# Fitting a helical minibinder to SKP1-like protein 15

This site on SKP1-like protein 15, from Pentapetalae, poses a mixed chemical problem. Its helices expose aliphatic and aromatic side chains, while acidic and basic residues line the nearby surface. A binder has to cover the greasy parts without stranding the charges, and this one is a 67-residue minibinder that presents two helices. Nothing here is measured: all structures and binding effects are computed.

Target sequence: MSSNKIVLTSSDGESFQVEEVVARKLQIVKHLLEDDCVINEIPLQNVTGNILSIVLEYCKKHVDDVVDDDASEEPKKKKPDDEAKQNLDAWDAEFMKNIDMETIFKLILAANYLNVEGLLGLTCQTVADYIKDKTPEEVRELFNIENDFTHEEEEEAIRKENAWAFEADTKHEDPKP

Starting binder: QPDEEDLAAIDLIVDAFERAFKGEWRRIRSSGDSGSDEAVAEFRSVRLPLLVLLRRERERYRERLRQ

Modelled complex:
Amino acid sequence: MSSNKIVLTSSDGESFQVEEVVARKLQIVKHLLEDDCVINEIPLQNVTGNILSIVLEYCKKHVDDVVDDDASEEPKKKKPDDEAKQNLDAWDAEFMKNIDMETIFKLILAANYLNVEGLLGLTCQTVADYIKDKTPEEVRELFNIENDFTHEEEEEAIRKENAWAFEADTKHEDPKP
Amino acid sequence: QPDEEDLAAIDLIVDAFERAFKGEWRRIRSSGDSGSDEAVAEFRSVRLPLLVLLRRERERYRERLRQ
């Protein structure tokens, strides 16, 4: 398949030449290309070259692992087989394994600015997996967070702020008074 | 230090965790029979306090920026 090259320039001036299909994974870029403008070079103001290189590595992998059916030229409701999804999940896990937490926070911001939904979910899930089995006190210690809750205040906040997780207990059998 | 960048990151993290944990909750409720009472108890006792902690930290940054 022919591929046009797009030059993406980071906020600190580093340039990346990538295939158009990879660049389109960045929704900001996709919108620019869809406006019928002749665009070969796109500056990206809110992401450094170091971070952009990591984002593009993710985008390249997530383009090449999905076999698009070119016979229709439209996105099909195709479902990757279980082996392809397992391979992509394993790659994602290895990809994140070597990225420190400070860089993950920068990737969260970059994925949001560039609207790379898969990367945003992956990076946020990585932070969640890191802390999911820790107590709030352990997390406060890891991140130097002050605790200003009493036990009663914390319990009330849990129930009030997350009512959706308690709705099944009172869902539909109580008549209104 | 730029508290605005920290607040932006915390906002994104809180929103993403809320989406991820709501997805986990839906899976727990739809599976029904895989030790669901234990999974519900763990979700409520471990995951939800983390959301509260993150939302509290977000509010601290918002308060500092108002001052």
């Amino acid at each position: 398949m022919s591929s046009n090259k797009i030059v993406l320039t980071s906020s600190d001036g580093e340039s990346f030449q990538v295939e158009e299909v990879v660049a389109r994974k960045l929704q900001i870029v996709k919108h620019l290309l869809e406006d019928d403008c002749v665009i070969n070079e796109i500056p990206l103001q809110n992401v450094t070259g170091n971070i952009l290189s990591i984002v593009l590595e993710y985008c390249k992998k997530h383009v090449d692992d999905v076999v698009d059916d070119d016979a229709s030229e439209e996105p099909k409701k195709k479902k990757p087989d279980d082996e392809a999804k397992q391979n992509l999940d394993a790659w994602d896990a290895e990809f994140m394994k070597n990225i420190d937490m400070e860089t993950i926070f920068k990737l969260i911001l970059a994925a949001n600015y560039l609207n790379v939904e898969g990367l945003l979910g992956l990076t946020c899930q990585t932070v969640a997996d890191y802390i999911k089995d820790k107590t709030p006190e352990e997390v406060r210690e890891l991140f130097n967070i002050e605790n200003d809750f009493t036990h009663e205040e914390e319990e009330e906040a849990i129930r009030k702020e997350n009512a959706w997780a308690f709705e099944a207990d009172t869902k539909h059998e109580d008549p209104k008074p | 230090q730029p508290d605005e960048e920290d607040l932006a990151a915390i906002d994104l993290i809180v929103d993403a965790f809320e989406r991820a944990f709501k997805g986990e909750w839906r899976r727990i409720r739809s599976s029904g029979d895989s030790g669901s009472d234990e999974a519900v108890a763990e979700f409520r006792s471990v995951r939800l306090p983390l959301l509260v902690l993150l939302r509290r930290e977000r509010e601290r940054y918002r308060e500092r920026l108002r001052q």

Every edit is made in the binder, and each design is built on and compared with the current lead, initially this starting sequence.

## A8T

The binder bearing A8T is predicted to outperform the starting design. On the first helix, alanine only grazes target L109, whereas threonine rests against it, plausibly through its extra methyl group. Binder R47 also gains a hydrogen bond to the backbone of target K132 and a salt bridge to D133, so the benefit may not all be local. A8T is carried forward.

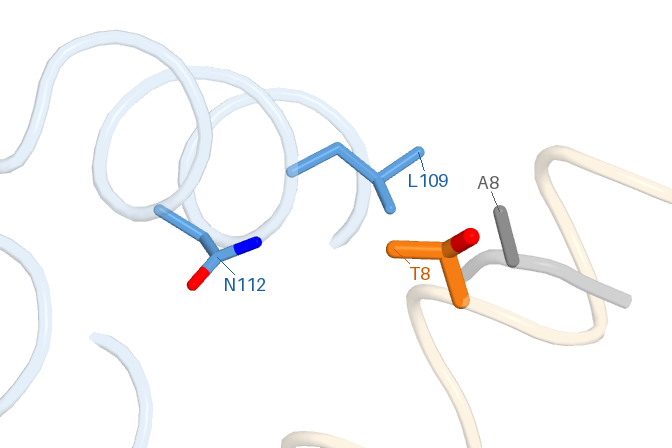
A8T, with the old side chain gray, the new one orange, and target L109 and N112 blue. Here and below, any dashes link polar atoms that lie close in one sampled model; the discussion ignores those that don't recur across predictions.

## R44I, L53I and R55K

The predicted effect of R44I, L53I and R55K is much weaker binding. All lie on the second helix. In the current lead, R44 ties down target A165, F166 and D169, L53 covers target P136, V139 and R140, and R55 engages target E161 and N162. The variant cannot be placed reliably, so its contacts cannot tell us which edit matters. The lead stays.

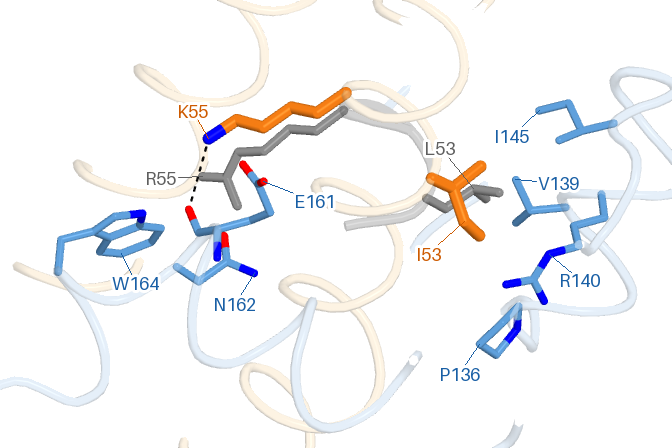
L53I and R55K near target P136, V139, R140, E161 and N162.

## A9V, R44V and E57M

Scored against the target, A9V with R44V and E57M gives a large predicted loss in affinity, and is dropped. Before editing, binder A9 touches target L109 and binder E57 touches target I145; afterwards no convincing binding mode emerges. Valine cannot reproduce R44's salt bridge to target D169 or its hydrogen bond to the A165 backbone, which makes R44V a suspect, though not an isolated one.

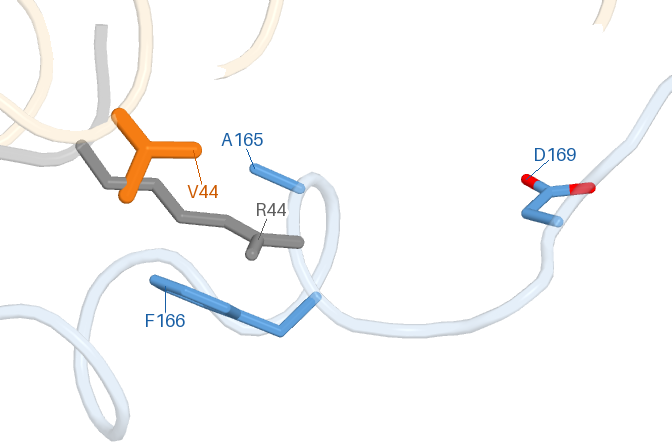
R44V beside target A165, F166 and D169.

## R55H

The R55H variant shows sharply reduced binding in the prediction, and its position on the target becomes uncertain. Arginine lies along target E161, pairs with its carboxylate and hydrogen-bonds to N162. Histidine is shorter and mostly neutral, so it probably cannot do the same. Here a single edit accounts for the loss, and R55 stays.

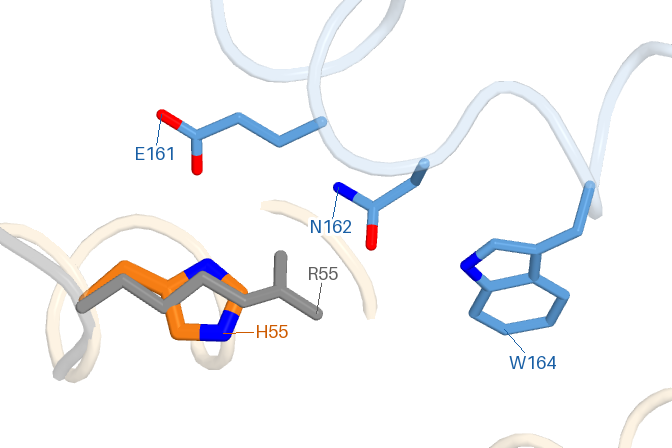
R55H with target E161, N162 and W164.

## F21Y, R29M and E57Q

The binder bearing F21Y, R29M and E57Q is expected to underperform the current lead. Y21 brushes target W164, as phenylalanine does, and also A128. M29 gives up arginine's contact with target A168. Q57 keeps target I145 and adds a hydrogen bond to the N144 backbone. Elsewhere, binder R47 loses target D133 and binder L50 loses target K132. The new bond apparently fails to offset the losses, and none of these edits is kept.

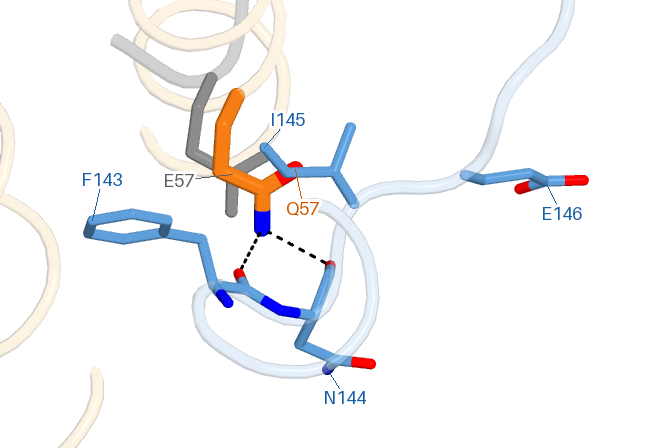
E57Q beside target F143, N144, I145 and E146.

## R44K, R47Q and R56Q

With R44K, R47Q and R56Q, binding is predicted to get far weaker, and no dependable complex is obtained. In the current lead these arginines pair with target D169, D133 and D148, respectively. Glutamine has no charge, and lysine lacks arginine's broad hydrogen-bonding group. The result suggests that these pairings matter collectively, and the arginines stay.

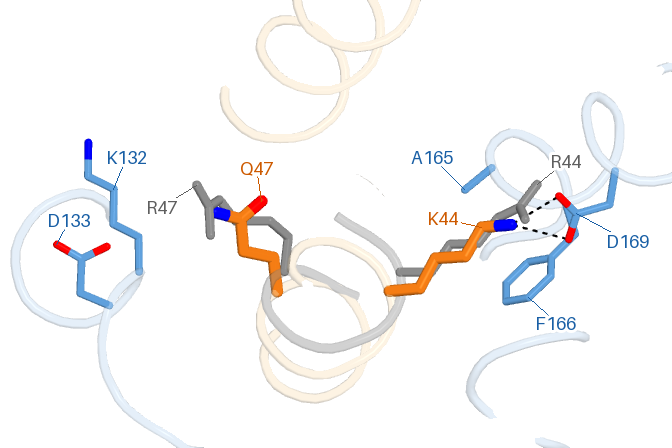
R44K and R47Q with target K132, D133, A165, F166 and D169.

## A20L and V46Q

Variant A20L with V46Q scores a predicted gain in affinity. Alanine makes no lasting contact from the first helix, but leucine reaches target Q125, perhaps extending the covered surface. Position 46 remains marginal, going from skimming target K132 and D133 to skimming only K132. Binder R47 loses its D133 salt bridge, so that pairing seems dispensable. Both edits enter the lead.

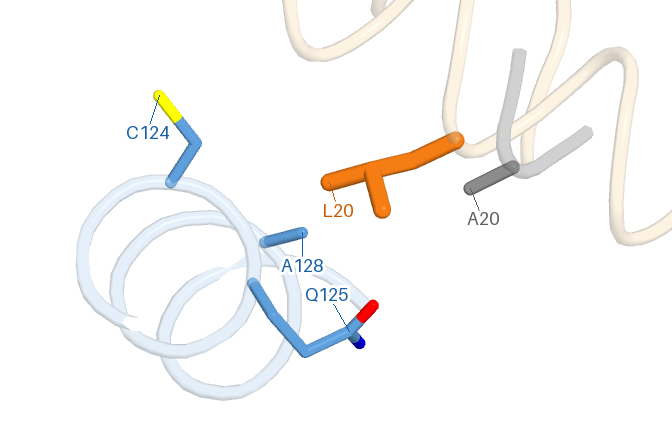
A20L facing target C124, Q125 and A128.

## A9L, L12N and L53V

The A9L, L12N and L53V variant shows reduced computed binding. L9 moves from alanine's partner, target L109, to F105 and I108. N12 touches target L120 in place of I108, L109 and N112. The shorter V53 retains target P136 and R140 but loses V139. Binder I13 also changes partners, and binder L20 leaves target Q125. With so much shifting, the cause is unclear. The lead is unchanged.

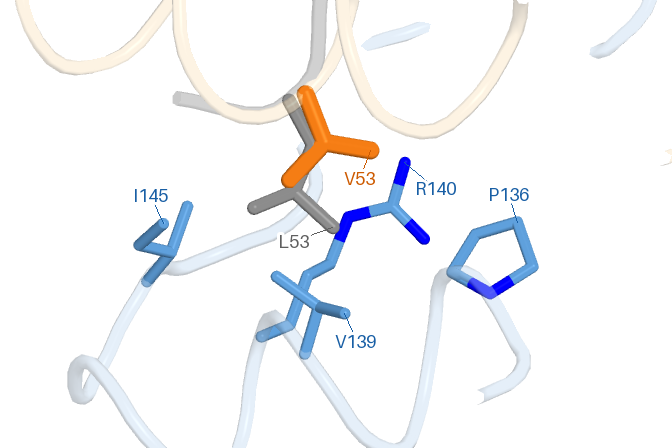
L53V with target P136, V139, R140 and I145.

## A9L, K22R and L50I

The binder bearing A9L, K22R and L50I is modelled to outperform the current lead. L9 now spans target F105, I108 and L109, a hydrophobic patch that alanine touches only at L109. R22 lies against target W164 as lysine does, and position 50 trades target I131 for P136 and V139. Fuller nonpolar coverage is a reasonable explanation, though no edit can be credited alone. All are carried forward.

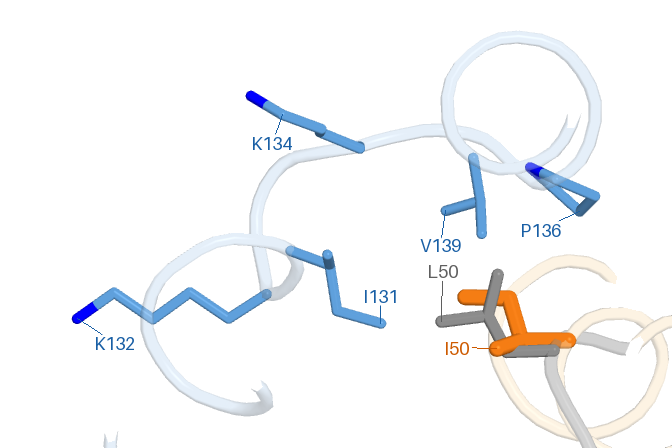
L50I among target I131, K132, K134, P136 and V139.

## V52F

V52F is expected to weaken binding. Valine sits against target F149, A157 and I158. Phenylalanine keeps these and reaches E154, while binder L53 gains target N147 and binder L48 loses target A165. The ring may be too bulky to leave the second helix seated as before, so extra contact need not mean a better fit. V52 stays.

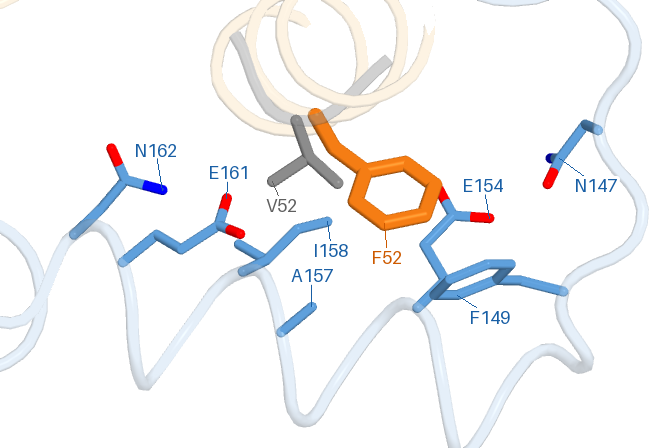
V52F among target F149, E154, A157 and I158.

## S34A

Scored against the target, S34A gives essentially no change in predicted affinity. Neither serine nor alanine makes a persistent target contact from this part of the second helix, so the hydroxyl probably has little to contribute. The lead keeps serine.

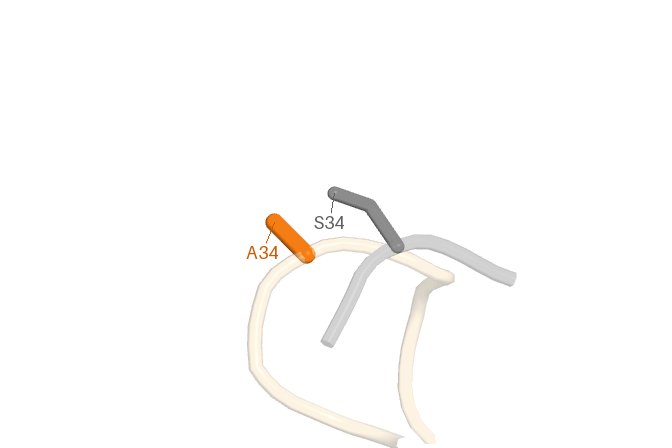
S34A, with no target residue close enough to draw.

## F17L

The F17L variant shows improved binding in the model. Leucine keeps phenylalanine's contacts with target A128 and I131 but releases V127. Binder I13 picks up target V127 and I108, and binder E5 reaches target L109, although binder L20, L48 and L53 each shed contact. The smaller side chain may let the first helix settle more comfortably. F17L joins the lead.

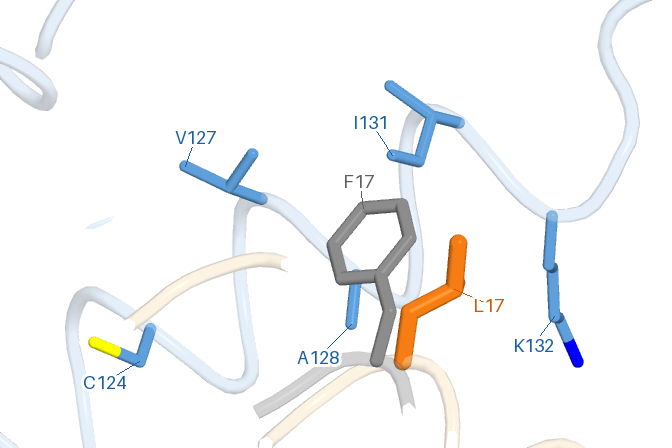
F17L facing target V127, A128 and I131.

## I10M and L17F

The binder bearing I10M and L17F is predicted to fall short of the current lead. Position 10 has no stable target contact with either side chain. The restored ring regains target V127, while binder I13 loses target I108 and V127, and binder L20 loses target A128. This largely mirrors the previous design and supports leucine at 17, although I10M could contribute. Neither edit is kept.

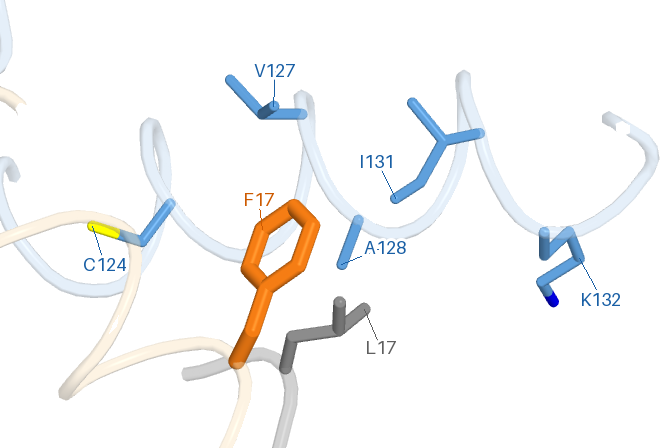
L17F facing target V127, A128 and I131.

## I13L, R22Y and R60S

The predicted effect of I13L, R22Y and R60S is weaker binding. L13 holds target V127 and F143 but loses isoleucine's F105 and I108. Y22 still meets target W164, yet binder W25 loses its hydrogen bond to that residue's backbone. S60 forfeits arginine's bond to the target E146 backbone and its salt bridge to D148. Any of these could be costly, and the lead stands.

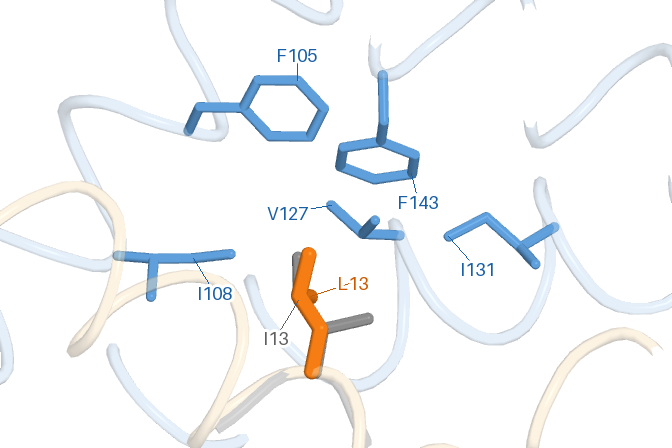
I13L among target F105, I108, V127 and F143.

## L9V and R55E

Variant L9V with R55E scores a computed loss in affinity. Valine retreats from target F105 and I108 to L109. E55 replaces arginine's links to target E161 and N162 with a negative charge beside E161, which should be repulsive. The contacts do not explain why this is milder than R55H, which was made on an earlier lead. Both edits are discarded.

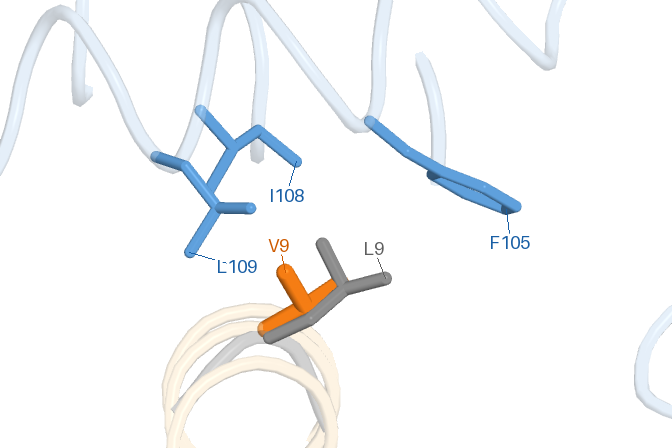
L9V beside target F105, I108 and L109.

## L53D and E57N

The L53D and E57N variant shows greatly reduced predicted binding. Aspartate forms a salt bridge with target R140, but abandons leucine's P136 and V139 and approaches the like-charged E154. Binder L54 loses target V139 too, while N57 preserves the contact with target I145. Putting a charge on this greasy patch is the likelier culprit, despite the new ion pair. The lead is retained.

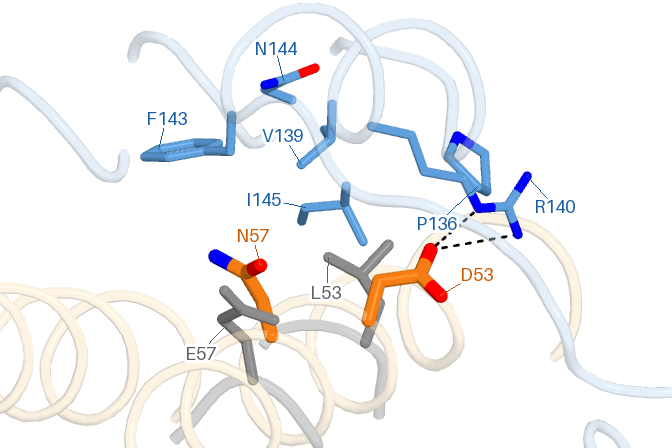
L53D and E57N with target P136, V139, R140 and I145.

## D3K

The binder bearing D3K is predicted to perform like the current lead. Neither residue holds on to the target from the start of the first helix, which probably explains why reversing the charge matters so little. Binder I13 loses target I108 without evident cost. D3K is not adopted.

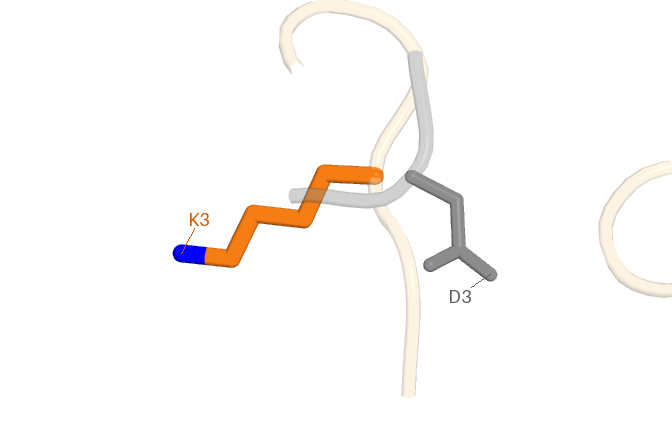
D3K, with no target residue near enough to show.

## D6H and L12N

The computed effect of D6H and L12N is stronger binding. Histidine just reaches target F143, where aspartate has no steady partner. N12 keeps target L120 and exchanges leucine's I108 and N112 for C124. Binder T8 takes up target N112, and binder L9 and I10 gain target F143, while binder I13 loses target F105 and binder P49 and I50 lose target P136. The first helix seems to reseat, though the edits' shares cannot be separated. Both are kept.

Since L12N and A9L have each now appeared in an improved design, suspicion for their earlier joint loss falls on the accompanying L53V, although the backgrounds differ.

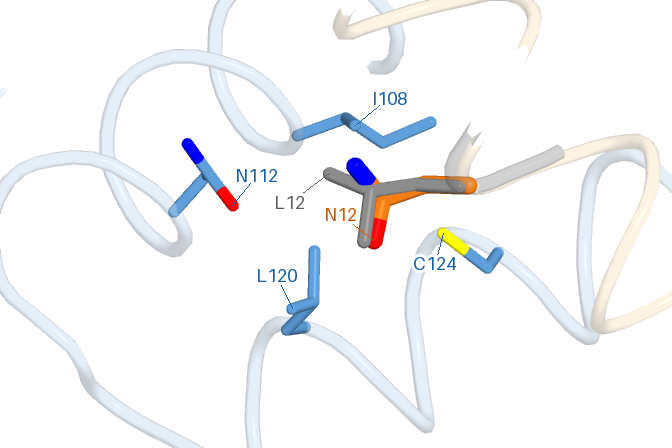
L12N with target I108, N112, L120 and C124.

## The resulting binder

This last design is the best overall, with a confidently modelled interface and predicted binding far stronger than at the start. It carries D6H, A8T, A9L, L12N, F17L, A20L, K22R, V46Q and L50I.

Final binder: QPDEEHLTLIDNIVDALERLFRGEWRRIRSSGDSGSDEAVAEFRSQRLPILVLLRRERERYRERLRQ

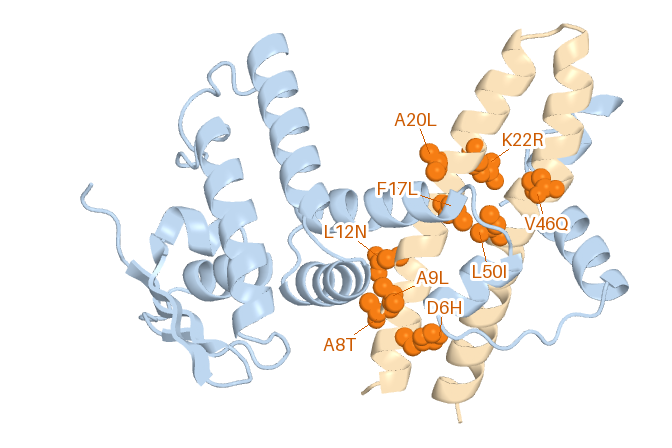
The final complex, with the target pale blue, the binder pale orange and side chains that differ from the start as orange spheres.

## What this target wants

On the first helix, the predictions favor medium-sized aliphatic side chains. Binder L9, I13 and L17 cover the target surface formed by F105, I108, V127, A128, I131 and F143, with binder T8 and L20 extending the coverage. Position 12 can be polar, at least alongside H6. Binder R22, W25 and F43 gather around target W164, though their individual contributions are unresolved.

On the second helix, they favor a hydrophobic face of L48, I50, V52 and L53, bordered by arginines. The clearest case is binder R55 against target E161 and N162. Binder R44, paired with target D169, is never replaced without a large predicted loss, but is never edited alone. Binder R56 and R60, near target D148, also look worth keeping on the evidence of combined edits.

The predictions argue against aromatic bulk at binder positions 17 and 52, histidine at 55 and, less directly, acids at 53 or 55. The edits at the noncontacting positions 3 and 34 make little difference. Overall, the predictions favor nonpolar side chains sized to their patches, with long positive ones reaching the target's acidic rim.